An isoleucine on the first helix of the target lies among alanines and phenylalanines, in a small hydrophobic patch fringed by acidic side chains. The target is the RWD domain of the probable serine/threonine-protein kinase ifkC from Dictyostelium discoideum, and the binder is a nanobody.

Target sequence: MELEALQAIFNDEFITMDPIIINRNMDTIIEGIKPIRESARFRITIKPYVGDDEKCFVSIYLVVGFPEKYPVVLPSIQVLVNKGLPQKKAIELEEKLIRESQGKIGNIMIFDLCEIAKDFLNEN

Starting nanobody: QGQLVESGGGLVQPGGSLRLSCADAGDTDNTFWMAWYRQAPGKERELVARILKDGPIAYADFVKGRFTISRDNAKSTLYLQMNSLKPEDTAMYYCARADYYRGPPKFEFYWGQGTRVTVSA

The two are predicted to dock like this:
Amino acid sequence: MELEALQAIFNDEFITMDPIIINRNMDTIIEGIKPIRESARFRITIKPYVGDDEKCFVSIYLVVGFPEKYPVVLPSIQVLVNKGLPQKKAIELEEKLIRESQGKIGNIMIFDLCEIAKDFLNEN
Amino acid sequence: QGQLVESGGGLVQPGGSLRLSCADAGDTDNTFWMAWYRQAPGKERELVARILKDGPIAYADFVKGRFTISRDNAKSTLYLQMNSLKPEDTAMYYCARADYYRGPPKFEFYWGQGTRVTVSA
């Protein structure tokens, strides 16, 4: 399963978070919009991938929320600055990851999104 | 293919050393992660050490510098050098490998059958 793999890969840089669940008096079918009922939520620390951890001056947090039908439904994706990256670049990265996710519907995608983020940090 | 074969376990006195080996007969081009786990009687399986495809290594806190994970890419073999062994290191030790394929994307996990390490006077 993808979550087990990500936990194994990222180890202590993978942090489980509480899934977002929004309940209402009314049935979700009446609203016909978005049952916000995540099956999982987690954060991954992303660093440039060059094999020298002591020289890492840039890192971000990738915050991911899985809806119940992921990967048929797109995941929630946020980029938060941990250190070193200007906020403008973090927004740019977040928009890039969201666009990339659209082309991956129906497939697990988080490992590939992490690799895209690492490449972005290496170039910026 | 996904056959992992551990060897090098045995009985050793406290303070002794063992080197575990994990032979991998499969194609490793898609392997991104290899690890050693252990399971003591009555306990859950726990990570000992892991190494990523590009080199980064992580150890469990209980290792405290006593064990060293390494990989020989030419022989497709993963090693665990275990020094200063303690009775609490007694467990079945498992080799693990994770592959990531693209087309369609998926993870595949492979486990060995384990090698027993017993540390006792």
């Amino acid at each position: 399963m993808e979550l087990e793999a990500l936990q194994a890969i990222f180890n202590d840089e993978f942090i489980t978070m509480d899934p977002i669940i929004i309940n209402r008096n009314m049935d979700t079918i009446i609203e016909g919009i978005k049952p916000i009922r995540e099956s999982a939520r987690f954060r991954i620390t992303i660093k440039p991938y060059v094999g020298d951890d002591e020289k890492c001056f840039v890192s971000i947090y990738l915050v991911v929320g899985f809806p119940e039908k992921y990967p048929v439904v797109l995941p929630s994706i946020q980029v938060l600055v941990n250190k070193g990256l200007p906020q403008k670049k973090a927004i740019e990265l977040e928009e890039k990851l969201i666009r990339e996710s659209q082309g991956k519907i129906g497939n697990i995608m988080i490992f590939d999104l992490c690799e895209i983020a690492k490449d972005f940090l290496n170039e910026n | 293919q996904g056959q992992l074969v551990e060897s090098g376990g045995g009985l050793v006195q406290p303070g002794g050393s063992l080197r575990l080996s994990c032979a991998d007969a499969g194609d490793t081009d898609n392997t991104f992660w290899m690890a050693w786990y252990r399971q003591a009687p009555g306990k859950e399986r726990e990570l000992v050490a892991r190494i990523l495809k590009d080199g980064p290594i992580a150890y469990a806190d209980f290792v405290k510098g006593r064990f060293t994970i390494s990989r020989d890419n030419a022989k497709s073999t993963l090693y665990l050098q275990m020094n200063s062994l303690k009775p609490e290191d007694t467990a079945m030790y498992y080799c693990a490998r994770a592959d990531y394929y693209r087309g369609p994307p998926k993870f595949e996990f492979y486990w060995g059958q384990g090698t027993r390490v017993t540390v006792s006077a």

Residues are numbered sequentially along each chain, without an antibody numbering scheme. Each candidate carries replacements in the nanobody and is ranked against the reference, the best design so far. All structures and effects described here come from computer predictions of the interface, and none is measured.

The first candidate combines R50L in CDR2 with P105Q in CDR3. In the starting nanobody, R50 hydrogen-bonds to the backbone of target I9, and P105 rests against target N107 and I108. The predicted effect is strongly negative, and the start remains the reference. The nanobody can no longer be placed with confidence, so neither replacement can be singled out.

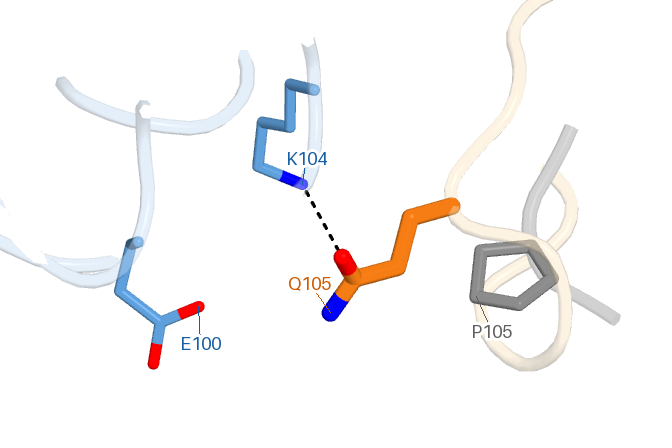
P105Q is shown near target E100 and K104, with the earlier binder overlaid on the new pose, the old side chain gray, the new one orange and target residues blue. Dashes in these pictures mark polar contacts in a single prediction; only those that persist from model to model count as bonds in the text.

Next come P56E in CDR2 and F109R in CDR3. The proline grazes target Y49, while the phenylalanine lies against target A5. The predicted effect is neutral, and neither is kept. E56 finds no steady partner, and R109 forms a salt bridge with target E4. That gain may be offset elsewhere, as binder D61 approaches the like-charged target D12.

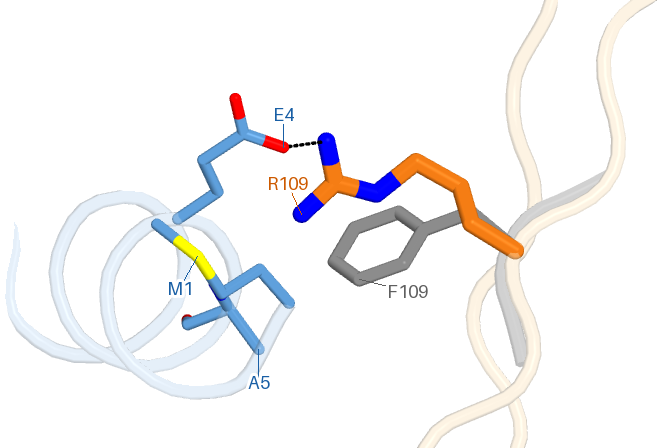
F109R is shown with target M1, E4 and A5.

Another candidate pairs F32L in CDR1 with Y100H in CDR3. F32 contacts target I9 and F111, and Y100 lies against target F111 and D112, hydrogen-bonding to the latter. The pair has a large negative predicted effect and is dropped. No reliable pose emerges, so it is only an inference that shrinking both side chains leaves target F111 poorly covered.

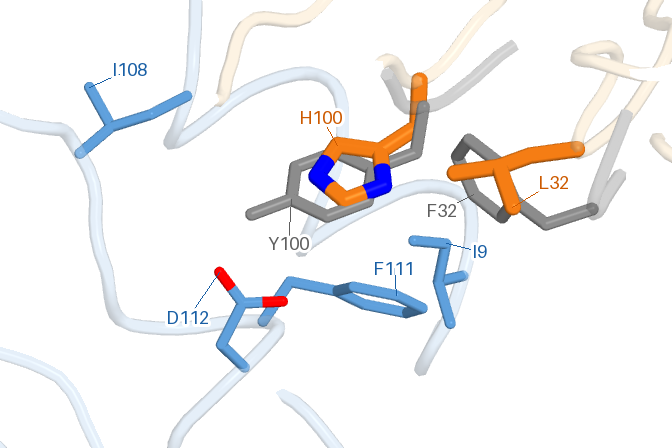
Y100H and F32L are shown with target I9, I108, F111 and D112.

F32L appears again, now with A98L in CDR3, where the alanine has no lasting target contact. The predicted effect is positive, and this candidate becomes the reference. L32 still meets target I9 and F111, while L98 reaches target A5 and I9. The longer side chain at 98 plausibly fills a hydrophobic gap, although its contribution is not isolated.

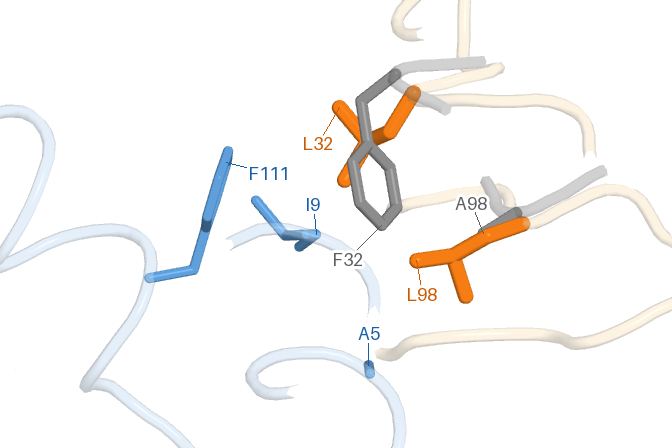
F32L and A98L are shown with target A5, I9 and F111.

R102K and P104R both alter CDR3, where R102 forms a salt bridge with target D112 and P104 brushes target N107. With essentially no predicted effect, the reference stands. Lysine preserves the salt bridge and R104 remains peripheral, which probably explains why so little changes.

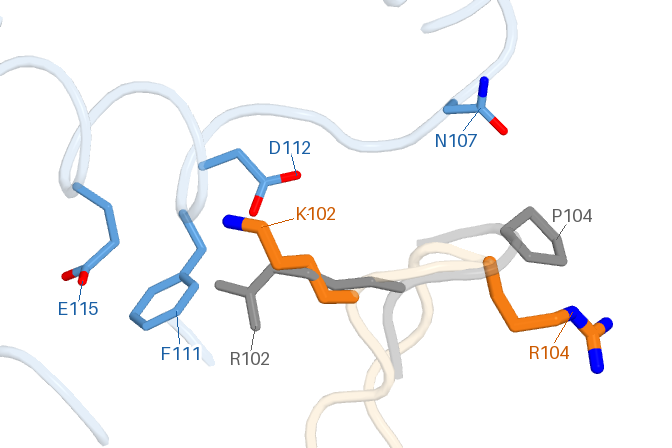
R102K and P104R are shown with target N107, F111, D112 and E115.

F107A removes a CDR3 ring that nestles among target E2, A5, I9, I108 and F111. The predicted effect is sharply negative, so phenylalanine stays. Alanine only skims target M1, A5 and I108, and binder R50 loses its hydrogen bonds to the target backbone. The ring appears both to fill the patch and to hold the neighboring interface in place.

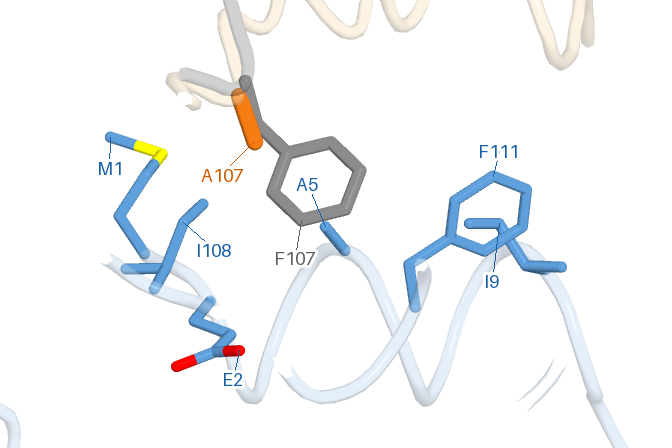
F107A is shown with target M1, E2, A5, I9, I108 and F111.

The following candidate joins W33M in CDR1 to P105N. In the reference, W33 touches target A8 and I9, and P105 touches target N107 and I108. Together they have a positive predicted effect, and both are carried forward. M33 retains only target A8, and N105 only target N107, so the contacts do not explain the improvement.

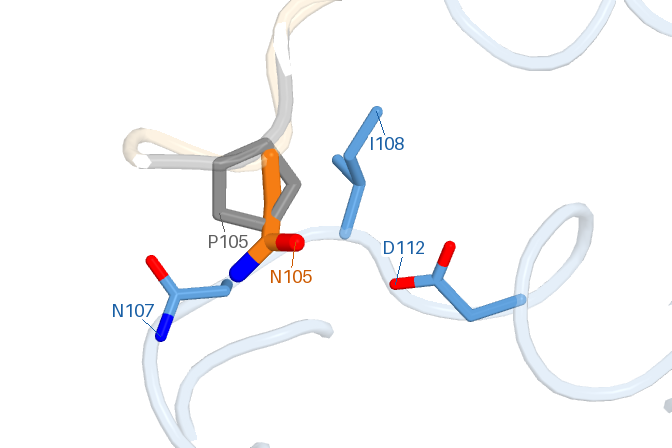
P105N is shown with target N107, I108 and D112.

F107P puts proline in place of the aromatic ring that spans the patch from target E2 to F111. The predicted effect is negative by a wide margin, leaving the reference unchanged. P107 contacts only target I108, and binder Y100 and R102 both lose hold of target D112. Like alanine, proline is probably too small for this space, and its constrained backbone may also distort the loop.

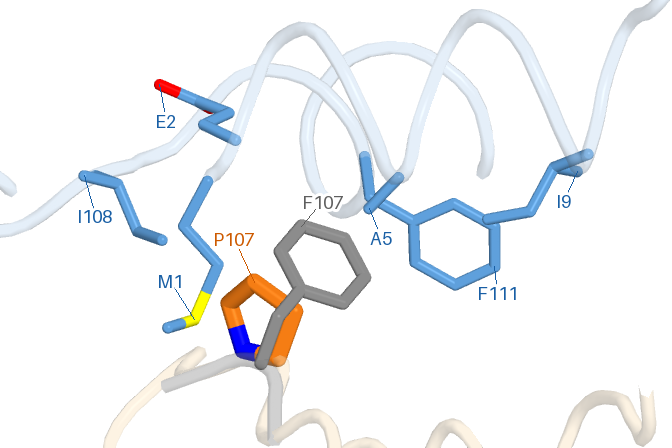
F107P is shown with target M1, E2, A5, I9, I108 and F111.

A58Y enlarges a CDR2 residue that sits against target N11. Its predicted effect is probably negative, and alanine is retained. Tyrosine reaches target D12 as well as N11, but the salt bridge from framework R45 to target E4 disappears, along with the contact between binder F107 and target I9. Extra bulk at this edge may tilt the nanobody.

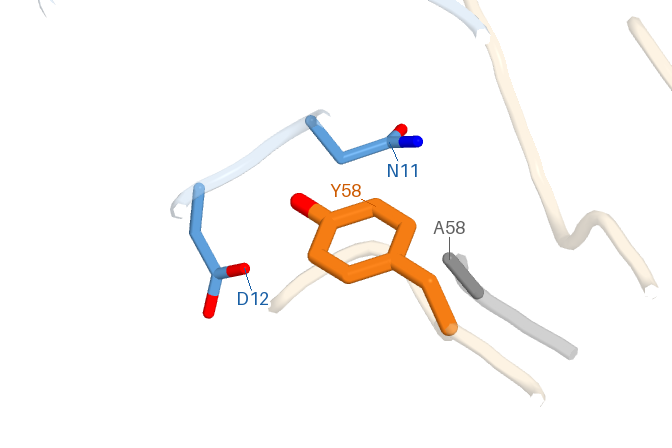
A58Y is shown with target N11 and D12.

M33L exchanges a methionine that contacts target A8 for a branched side chain. Here the predicted effect is positive, giving a new reference. L33 touches target A8 and I9, and its neighbor L32 also gains contact with I9. Because tryptophan at 33 reaches the same target residues, leucine's merit may lie in how its compact shape fits against the helix.

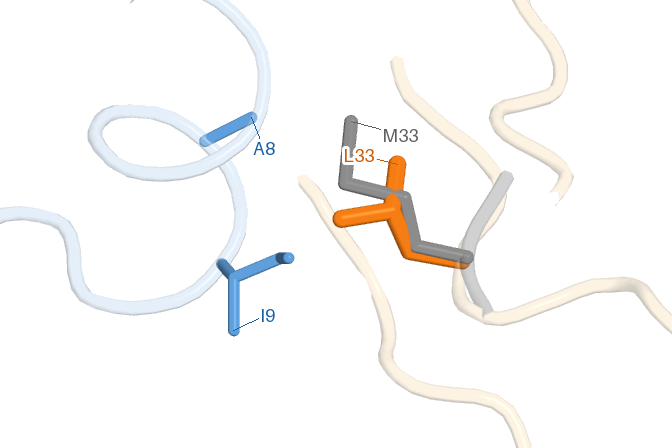
M33L is shown with target A8 and I9.

F109M replaces a ring that now lies across target M1, E4 and A5. The predicted effect is negative, and the replacement is set aside. Methionine keeps only target E4, and binder R102 loses a salt bridge to target E115. A flexible chain seems to cover this helix end less well than a ring, and methionine lacks the charge with which arginine may have compensated.

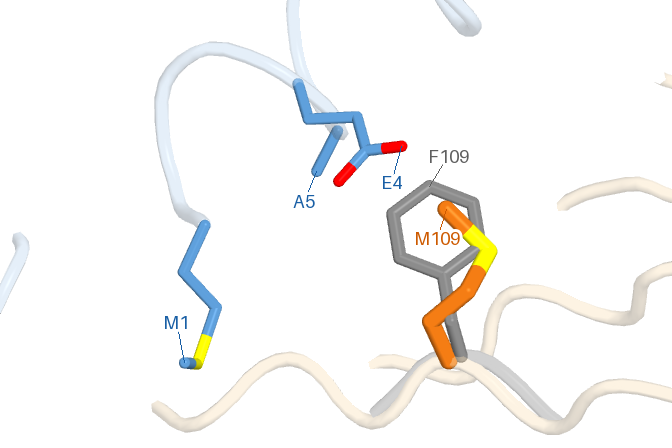
F109M is shown with target M1, E4 and A5.

R50L, this time alone, removes the arginine that hydrogen-bonds to the backbone of target A8 and I9. A strongly negative predicted effect follows, and arginine stays. Again there is no trustworthy pose. A leucine side chain cannot donate hydrogen bonds, which suggests that those from arginine help fix the nanobody on the helix. This loss alone could account for the first candidate's result.

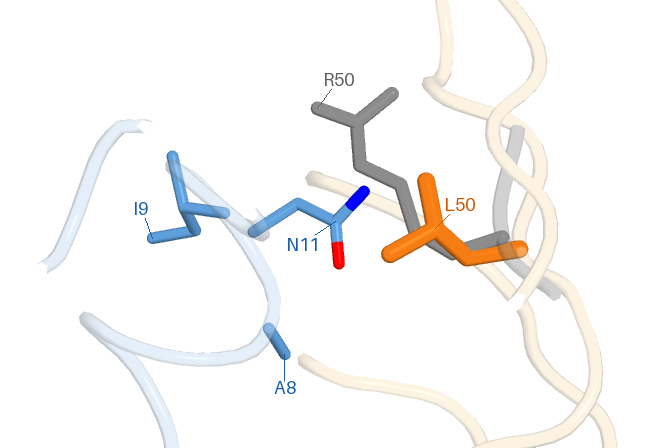
R50L is shown with target A8, I9 and N11.

N105P returns the starting residue to a position where asparagine touches target N107. The predicted effect is positive, and proline enters the reference. It contacts target I108 as well as N107, and its ring may also steady CDR3. In hindsight, the gain from the W33M and P105N pair probably comes from position 33.

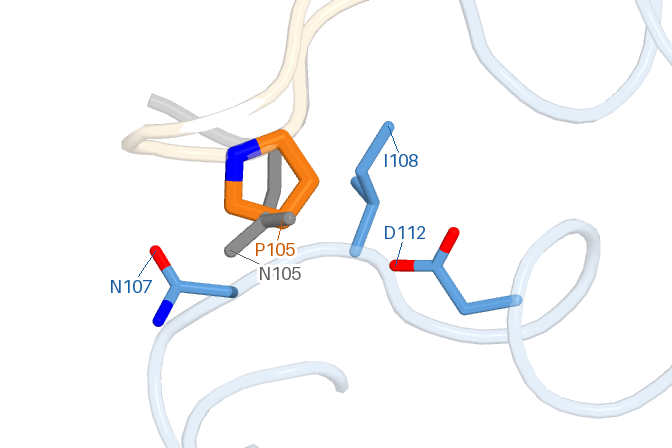
N105P is shown with target N107, I108 and D112.

R102Y is then combined with F109G. In this reference R102 only brushes target F111 and D112, whereas F109 rests on target E4 and A5. The combination is negative in its predicted effect and is not adopted. Y102 hydrogen-bonds to target E115, but G109 has no stable contact and binder R45 loses its salt bridge to target E4. Removing the ring at 109 is a likely cause, in line with F109M, though R102Y may contribute.

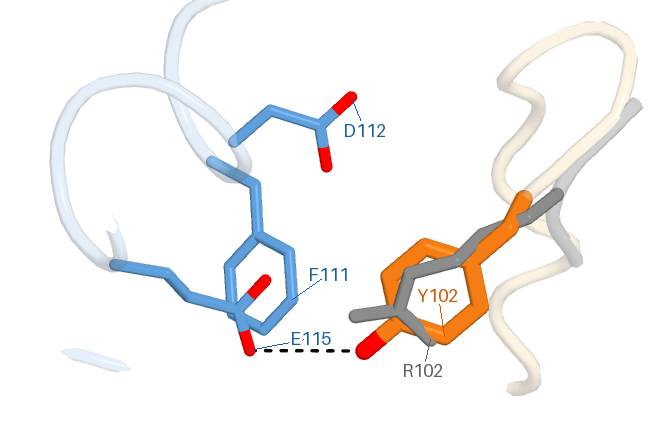
R102Y is shown with target F111, D112 and E115.

L52Y in CDR2 and R102K alter residues with only glancing contacts, L52 with target I9 and R102 with target F111 and D112. The predicted effect is negative, and the reference holds. Y52 still only grazes target I9, and K102 has no steady partner. Binder L32 slips off target I9, and binder D61 nears target D12. Since R102K is tolerated in an earlier pair, the bulkier residue at 52 is the likelier cause, but it is not tested alone.

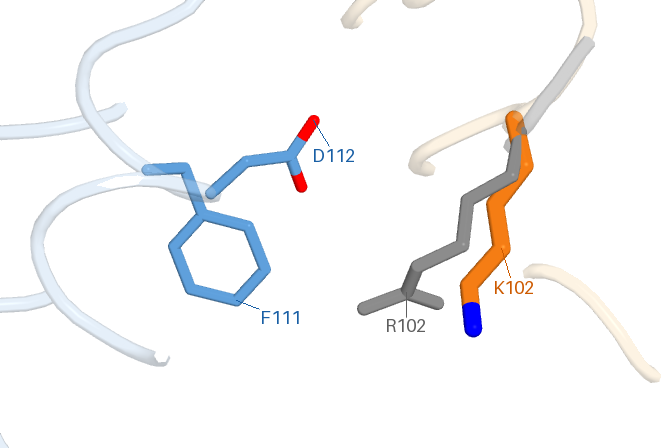
R102K is shown with target F111 and D112.

The best design of the series is the reference reached with N105P. It differs from the start by F32L, W33L and A98L, whose combined predicted effect is strongly positive, and its interface is modelled with confidence.

Final nanobody: QGQLVESGGGLVQPGGSLRLSCADAGDTDNTLLMAWYRQAPGKERELVARILKDGPIAYADFVKGRFTISRDNAKSTLYLQMNSLKPEDTAMYYCARLDYYRGPPKFEFYWGQGTRVTVSA

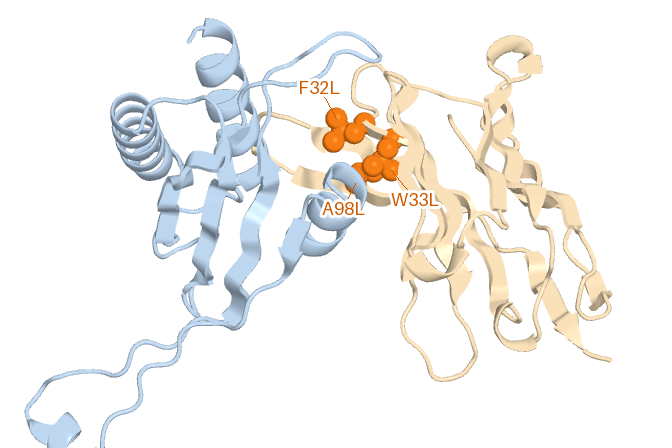
The whole final complex is shown with the target pale blue, the binder pale orange and the side chains that differ from the start as orange spheres.

Against this target, the predictions favor a closely fitted hydrophobic cover over target A5, A8, I9, I108 and F111, secured by polar contacts. The clearest requirements in the binder are a large aromatic side chain at 107, spanning the patch, and arginine at 50, hydrogen-bonded to the backbone of target A8 and I9. Leucines at binder positions 32, 33 and 98 gather around target I9, though only the one at 33 is tested alone. Proline at 105 suits the target loop at N107 and I108, and phenylalanine at 109 covers target E4 and A5. At the acidic rim, binder Y100 hydrogen-bonds to target D112 and binder R45 pairs with target E4, but their separate contributions are untested.

The predictions disfavor small residues at 107, loss of the hydrogen-bond donor at 50, and methionine or probably glycine at 109. They also suggest caution with histidine at 100 and added bulk at 52 or 58. A new contact at the rim brings no expected gain in binding when established contacts are lost in exchange.